# Reading a nanobody interface on a MarR-type protein

## The surface under the nanobody

The target is an HTH marR-type domain-containing protein from Leuconostoc, and the sequence shown may be one domain of it. The nanobody covers a patch where one helix ends and a short loop begins, bordered by a second helix, the edge of a strand and the chain's C-terminal end. The patch is mixed: charged side chains, exposed backbone and a little greasy surface lie close together. The structures and the binding outcomes described here are all computational estimates, and none has been measured.

Target: MDKIEKLRYLTKAVDLEGEKQFAQLLSSEDITPTQNEVLKILDRYGSLSISEVGDLLICGSDNPSRVVQRLLLKNLIIKEKNGSDSRKTNLVLTELGKQTLNKTTIIENQFNHQIAQNFENTIAIDKLIDIFTKQISGSKTLQQISTREL

Starting nanobody: QVQLVESVGGLVQPGDSLRLSCAASGPDGRIFITAWFRQVPGKEREFVSHINLNGRTEYADSVEGRFTISRDSAKRTVYLQMNTLAPEDTAAYYCAAMIRLRLRLRRPENYDSWGQGTLVTVSS

Predicted complex (target, then binder):
């Protein structure tokens, strides 16, 4: 029991400290981890509404409209009219948004590489993924991970 | 309705290369994703690769580094360059188009239009 409580707090600490570290790395590009996640989502799908972006976000934003607004102000994304339905507005990356994402992809790969080194020769990552997946079975967050085919 | 026509496949030796094409015809509507799937008899269709409307590409792990998807927008044609072919690449290859965007991009059931398929055989 004491080991399970310690594990639970360590898991929370890894998430909190990892978010801080990743945010610090991304600060060179003047975007937050959640803003970076929106860029990644739009890059993958090409064009999405604000609600569709919100449905796919895993990194906690209570208000996807606020994150989208900040990206619009930075000219990293723009609004596009849906040609078949003028009431629908889609979001797309700008060229600046694509260039920013190229740079942040390098940063994220380096961050992920540092994490992978902590597991080198110690634990099978696939087994840990299986354990975490079971622990959150049936959650909306796991459905979001599965929808994005992460 | 968007119609898709794949090029003729072929019989090749291990290590050979082959290029497939998928030409789209019909309405000039937006195609969000064009994909290649493959199917071995008795098995379900397997994701191979896709390209989105902006040119971003993704690959199944089994083909990444060997296969390349590309698009010629002027010809409304998507290509699959298959290099370093192995016997396990033997399958019927299908081109598919996602006209109505769905968020699981590797699921065959989410694609609206399909080609008739073309056989690629890599001798053992």
């Amino acid at each position: 029991m004491d080991k399970i409580e310690k594990l639970r707090y360590l898991t929370k600490a890894v998430d909190l400290e990892g978010e801080k570290q990743f945010a610090q790395l991304l600060s060179s590009e003047d975007i937050t981890p959640t803003q970076n996640e929106v860029l990644k989502i739009l890059d993958r799908y090409g064009s999405l509404s604000i609600s569709e972006v919100g449905d796919l976000l895993i990194c906690g934003s209570d208000n996807p409209s606020r994150v989208v607004q900040r990206l619009l102000l930075k000219n990293l994304i723009i609004k596009e009219k849906n040609g078949s339905d003028s009431r629908k507005t889609n979001l797309v990356l700008t060229e600046l948004g694509k260039q920013t994402l190229n740079k942040t992809t390098i940063i994220e790969n380096q961050f992920n590489h540092q994490i992978a080194q902590n597991f080198e020769n110690t634990i099978a990552i696939d087994k840990l993924i299986d354990i975490f997946t079971k622990q959150i079975s049936g959650s909306k967050t796991l459905q979001q991970i599965s929808t994005r085919e992460l | 309705q968007v119609q898709l026509v794949e090029s003729v496949g072929g019989l090749v030796q291990p290590g050979d290369s082959l290029r497939l094409s998928c030409a789209a015809s019909g309405p000039d509507g937006r195609i969000f994703i064009t994909a290649w799937f493959r199917q071995v008899p008795g098995k379900e269709r397997e994701f191979v690769s896709h390209i989105n409307l902006n040119g971003r590409t993704e690959y199944a792990d089994s083909v990444e580094g060997r296969f390349t998807i590309s698009r010629d927008s002027a010809k409304r044609t998507v290509y699959l360059q298959m290099n370093t072919l192995a016997p396990e690449d033997t399958a019927a290859y299908y081109c598919a188009a996602m006209i109505r965007l769905r968020l699981r991009l590797r699921r065959p059931e989410n694609y609206d239009s399909w080609g008739q398929g073309t056989l690629v055989t890599v001798s053992s």

In the starting model, all three binder loops (CDRs) take part. In CDR1, binder Arg30 forms a salt bridge with target Glu80. In CDR2, binder Asn52, Arg56 and Glu58 gather around target Asp43 and Arg44. In CDR3, the stretch from Leu103 to Arg106 runs past target Tyr45 toward Thr147 and Glu149.

## CDR3 beside Tyr45

The first design carries the swap L105A in CDR3. For this variant, the predicted binding affinity declines steeply, so the starting nanobody remains the best design so far. Leu105 packs on target Arg44 and Tyr45, and its backbone hydrogen-bonds to Glu149. With alanine, the model no longer places the binder with confidence. Alanine is much smaller, so the likely cost is lost greasy contact with Tyr45.

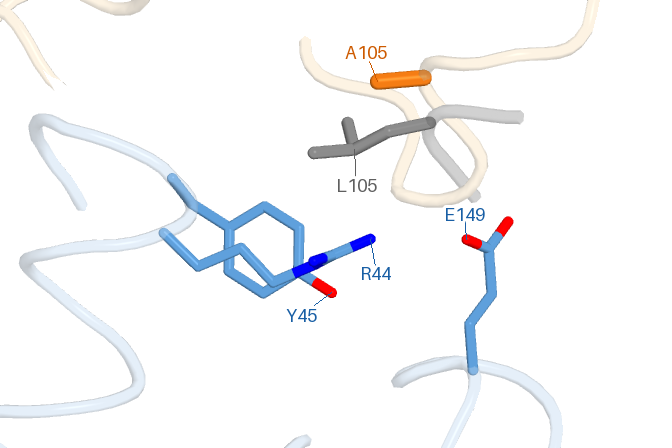
L105A, with the old side chain in gray, the new one in orange and target residues Arg44, Tyr45 and Glu149 in blue. Dashes in these pictures mark polar contacts in a single prediction; the discussion ignores those that don't recur across predictions.

## CDR2 over Asp43 and Arg44

The next design makes the swap N52H. As a result of N52H, predicted affinity toward the target is largely lost, and the start is kept. The side chain of Asn52 hydrogen-bonds to the backbone of target Asp43 and Arg44; the histidine variant has no reliable modelled placement. Histidine is polar too, but bulkier, and may not fit the same spot.

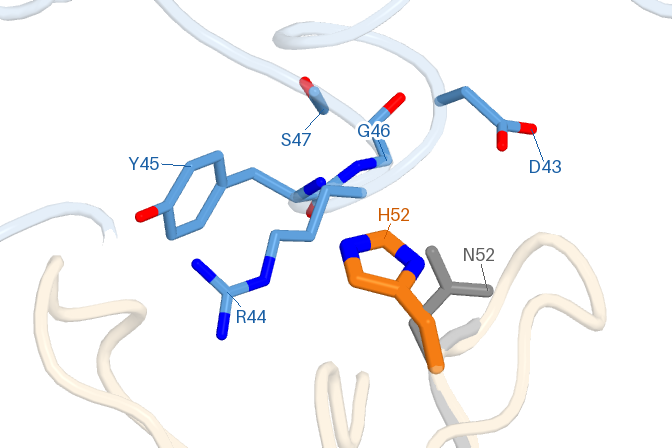
N52H laid onto the earlier design's pose, near target residues Asp43, Arg44, Tyr45, Gly46 and Ser47.

Two swaps come together next, N52I and N54L. The double variant is a drop: it is predicted to bind the target far worse, and it is set aside. Asn52 holds the backbone as before, while Asn54 makes only slight contact with target Gly46 and Lys98. Neither new side chain can hydrogen-bond, which probably hurts most at position 52, but the pair cannot be separated, and its modelled pose is not dependable.

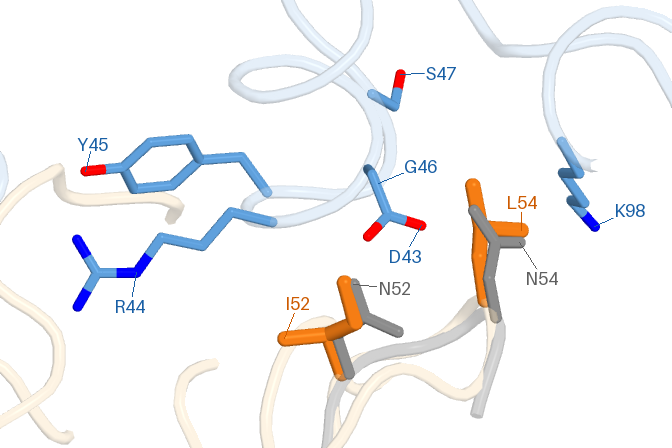
N52I and N54L laid onto the earlier design's pose, near target residues Asp43, Arg44, Gly46 and Lys98.

The swap R56N follows. Taken alone, the R56N variant may well bind the target far less tightly than the best design so far, according to the prediction, so it is not carried forward. Arg56 lies over Asp43 and Arg44 and forms a salt bridge with Asp43. Asparagine is shorter and uncharged, so it cannot replace that salt bridge, and the model finds no settled position for the binder.

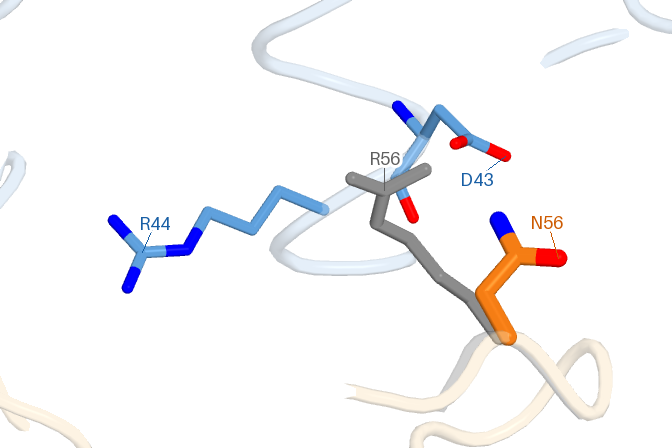
R56N laid onto the earlier design's pose, near target residues Asp43 and Arg44.

Both positions now change at once, with N52E and R56D. The pair yields a binder that, compared to the best design so far, is predicted to grip the target much less firmly; the start stands. The swaps put two acids where the binder had an amide and a positive charge. Repulsion from target Asp43 is a plausible reason, though the share of each swap is unknown and the pose is again uncertain.

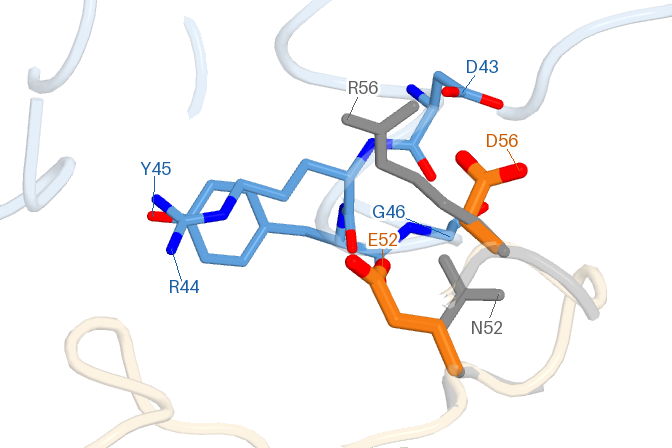
N52E and R56D laid onto the earlier design's pose, near target residues Asp43, Arg44, Tyr45 and Gly46.

N52T tries a smaller polar side chain at position 52. For the N52T variant, the predicted binding affinity declines by a wide margin, and the swap is dropped. Threonine can hydrogen-bond, yet the model does not recover a convincing version of the hold that Asn52 has on the backbone of Asp43 and Arg44. Polarity alone seems not to be enough here; size and shape probably matter as well.

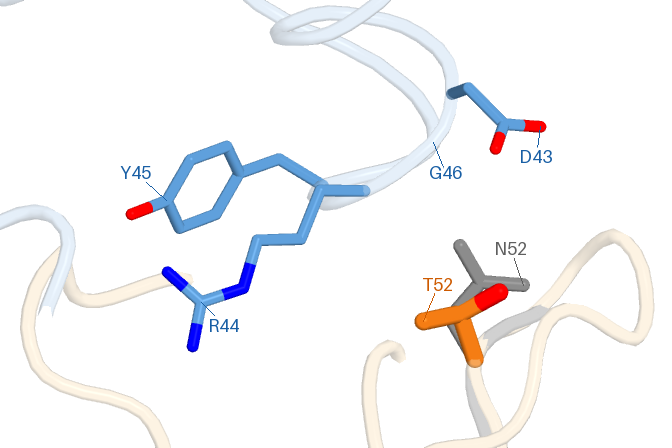
N52T laid onto the earlier design's pose, near target residues Asp43, Arg44, Tyr45 and Gly46.

## From CDR2 to the C-terminal end

The swap R106F replaces a charged CDR3 side chain with an aromatic one. As a result of R106F, predicted affinity toward the target is neither gained nor lost to any clear degree, and the start is retained. Arg106 packs on target Glu149, hydrogen-bonds to it through its backbone, and sits near the like charge of Arg44. Phenylalanine keeps both contacts with Glu149, which may be why so little changes.

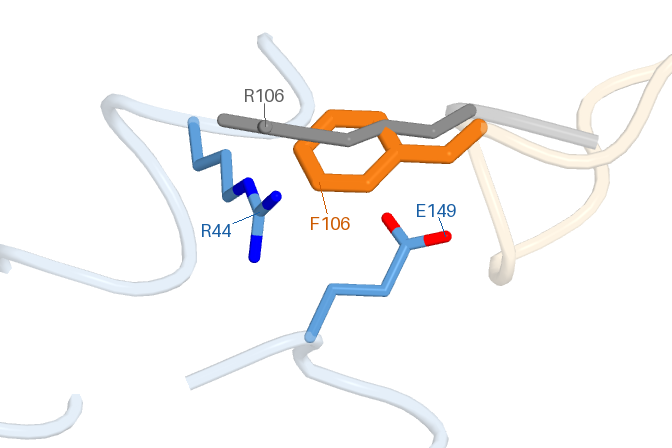
R106F, with target residues Arg44 and Glu149.

The next design pairs R56Q with L105M. This variant is another drop, predicted to bind the target far worse, and neither swap is kept. Glutamine cannot form the salt bridge that Arg56 makes with Asp43. Methionine is still greasy, but more flexible than the leucine that packs on Arg44 and Tyr45. The lost charge is a likely contributor, but the effects are not isolated, and no trustworthy pose emerges.

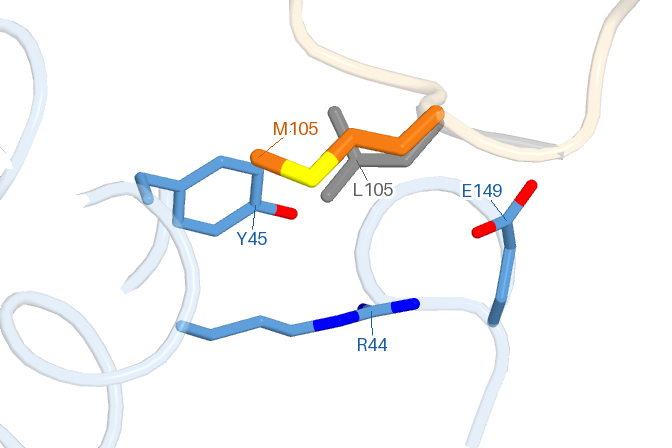
L105M laid onto the earlier design's pose, near target residues Arg44, Tyr45 and Glu149.

Position 52 returns with N52Y. Taken alone, the N52Y variant may well bind the target far less tightly than the best design so far, as modelled, and it goes no further. The large aromatic ring replaces the compact amide that reaches the backbone of Asp43 and Arg44. Crowding is a reasonable guess, but without a reliable pose it stays a guess.

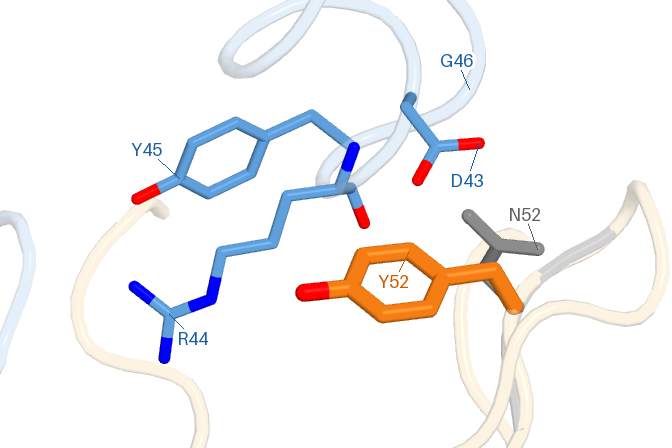
N52Y laid onto the earlier design's pose, near target residues Asp43, Arg44, Tyr45 and Gly46.

In CDR3, R104S shortens a long side chain. R104S yields a binder that, compared to the best design so far, is predicted to grip the target much less firmly, so Arg104 stays. Arg104 packs on target Thr147, near the C-terminal end. Serine is probably too short to cover that residue, and the binder's modelled placement becomes unreliable.

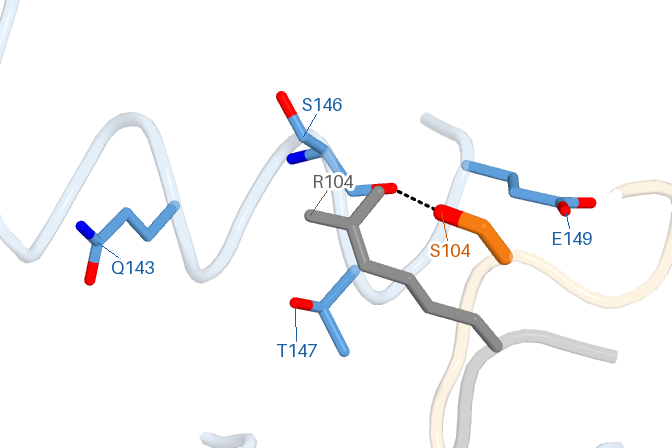
R104S, with target residues Gln143, Ser146, Thr147 and Glu149.

## The loop at Gly46 and Ser47

Two swaps are made together here, F32N in CDR1 and L101N in CDR3. For the double variant, the predicted binding affinity improves, and both swaps are carried forward as the best design so far. Phe32 and Leu101 had only glancing contact with the loop around Ser47. Now the Asn32 side chain hydrogen-bonds to the backbone of Tyr45 and Ser47, while that of Asn101 bonds to the Ser47 backbone and to Glu52.

Elsewhere, Asn54 gains a hydrogen bond to the Leu42 backbone, while Leu105 gives up its contacts with Arg44 and Glu149 and keeps Tyr45. Amides probably suit this polar loop better than greasy side chains do, but the two swaps share the credit.

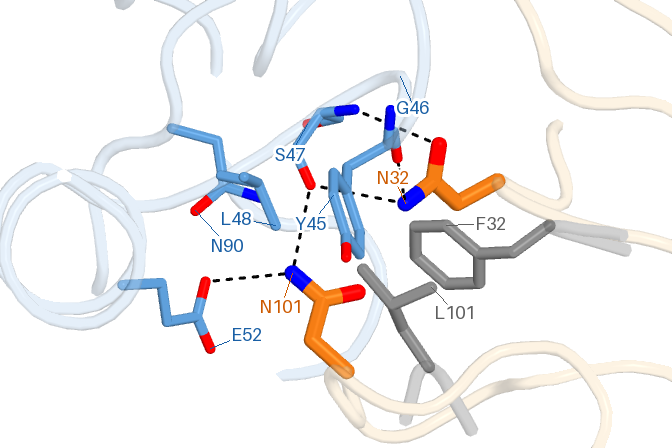
F32N and L101N, with target residues Tyr45, Gly46, Ser47, Leu48, Glu52 and Asn90.

L53I, in CDR2, is a subtle change between two greasy side chains of equal size. As a result of L53I, predicted affinity toward the target is gained, and Ile53 joins the best design so far. Leucine and isoleucine both pack on target Gly46 and Ser47, so the listed contacts do not explain the gain. Isoleucine's branch nearer the backbone may fit slightly better.

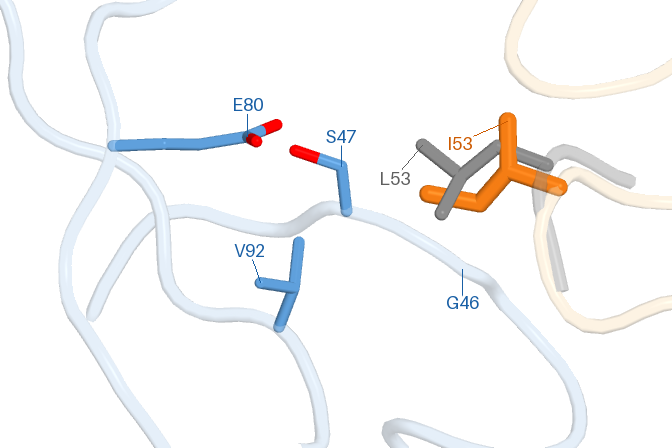
L53I, with target residues Gly46, Ser47, Glu80 and Val92.

## Tyr45 and its neighbors

L105P returns to the leucine on Tyr45. The variant is a drop, predicted to bind the target far worse, and Leu105 is kept. Proline is greasy but rigid, and it may disturb the path of CDR3 as well as the packing on Tyr45. The model gives no firm pose to test that idea.

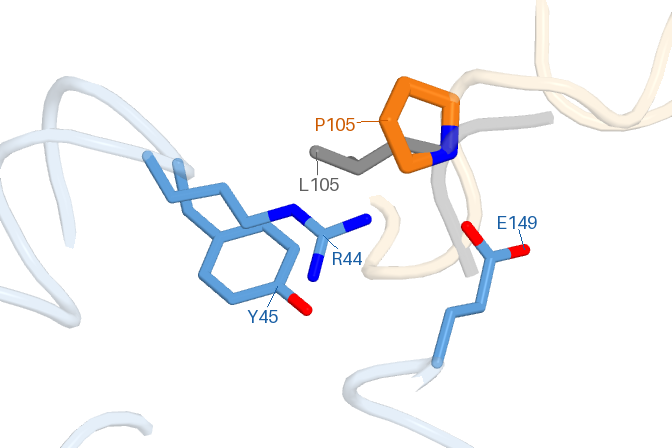
L105P, with target residues Arg44, Tyr45 and Glu149.

L105R puts a long, charged side chain at the same position. Taken alone, the L105R variant may well bind the target far less tightly than the best design so far, by prediction, and it is rejected. This time a pose is modelled, and Arg105 even gains contacts: it packs on Tyr45, and its side chain hydrogen-bonds to the backbone of Arg44 and Tyr45. Asn32, however, loses its hydrogen bonds to Tyr45 and Ser47. Placing a positive charge near Arg44 may also cost something, but the contacts do not fully account for so large a fall.

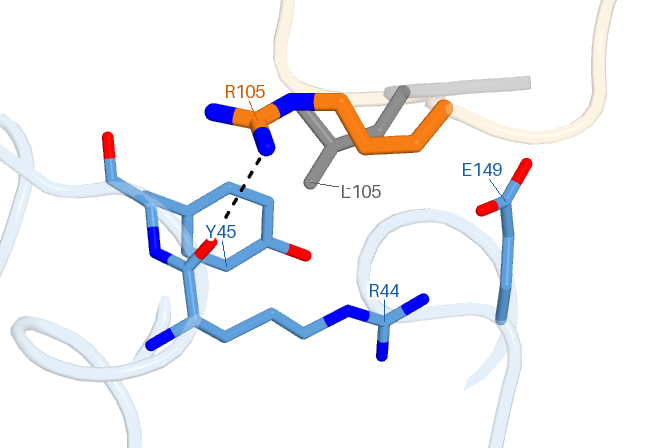
L105R, with target residues Arg44, Tyr45 and Glu149.

The next design combines I53K and L103G. Together they yield a binder that, compared to the best design so far, is predicted to grip the target much less firmly, so both are discarded. Lys53 forms a salt bridge with Glu80, but Arg30 loses its own, and the packing of Ile53 on Gly46 and Ser47 disappears. Gly103 keeps the backbone hydrogen bond to Tyr45 but, having no side chain, loses the packing on Glu52 and Leu56. Either loss could matter, and nothing here separates them.

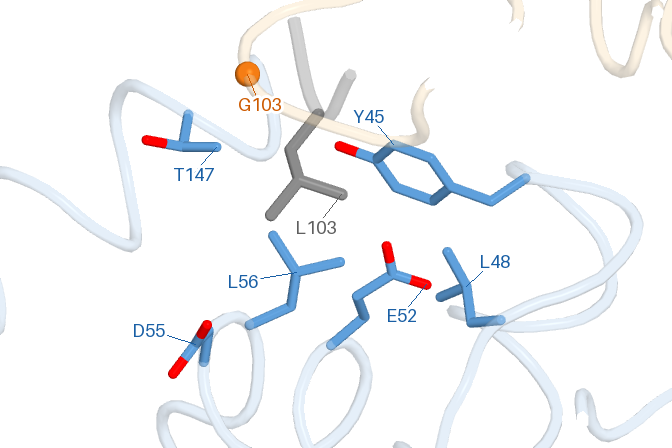
L103G, with target residues Tyr45, Leu48, Glu52, Asp55, Leu56 and Thr147.

## The C-terminal end at Ser146 and Thr147

R104L tests a greasy side chain where serine was tried before. For the R104L variant, the predicted binding affinity holds roughly steady, so Arg104 remains. In the best design so far, Arg104 hydrogen-bonds to Ser146 and packs on Ser146 and Thr147. Leucine loses the hydrogen bonds but still packs on Thr147. Side-chain bulk over Thr147 may therefore count for more than charge.

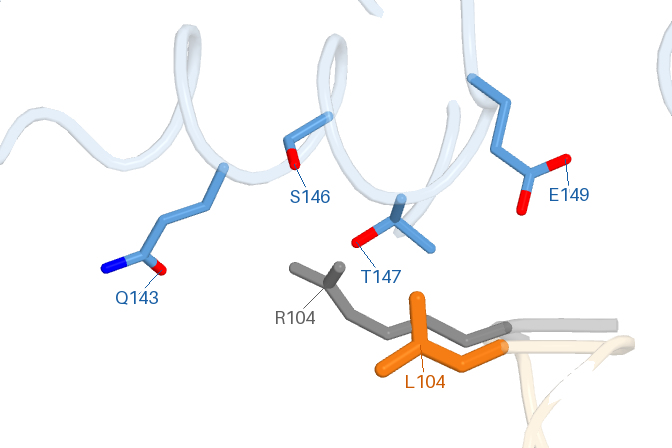
R104L, with target residues Gln143, Ser146, Thr147 and Glu149.

The overall best is the design carrying F32N, L101N and L53I, which is predicted to bind far better than the start.

Best nanobody: QVQLVESVGGLVQPGDSLRLSCAASGPDGRINITAWFRQVPGKEREFVSHININGRTEYADSVEGRFTISRDSAKRTVYLQMNTLAPEDTAAYYCAAMIRNRLRLRRPENYDSWGQGTLVTVSS

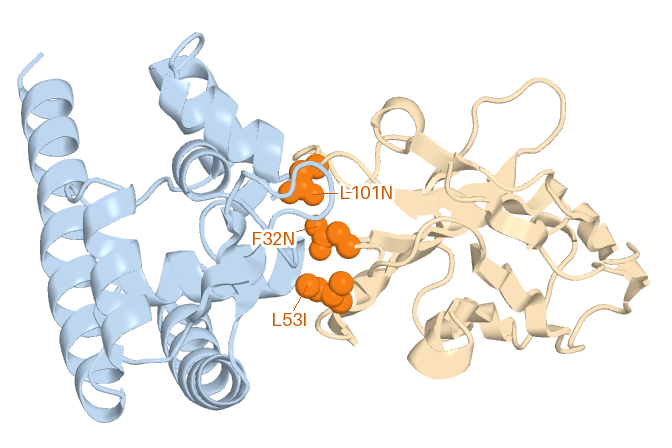
The whole complex, with the target in pale blue, the binder in pale orange and the side chains that differ from the start as orange spheres.

## What this target wants from a binder

At Asp43 and Arg44, the predictions favor asparagine at binder position 52, since every replacement tried there fares far worse, although two were tested only in pairs. They also favor arginine at position 56, which can pair with Asp43; neutral or acidic replacements should be avoided. Beside Tyr45, position 105 calls for leucine: alanine, proline and arginine each fail alone, and methionine fails alongside a second swap.

Around Gly46 and Ser47, asparagines at 32 and 101 look favorable as a pair, with isoleucine at 53 slightly greasy and well suited. Lysine at 53 and glycine at 103 are poor together, so keeping leucine at 103 is the cautious choice. Near the C-terminal end, position 104 needs a side chain long enough to cover Thr147, whether arginine or leucine, and serine is best avoided. Position 106 is more forgiving, accepting arginine or phenylalanine against Glu149. Arg30 and Glu58, which pair with Glu80 and Arg44, were never changed, so their importance remains untested.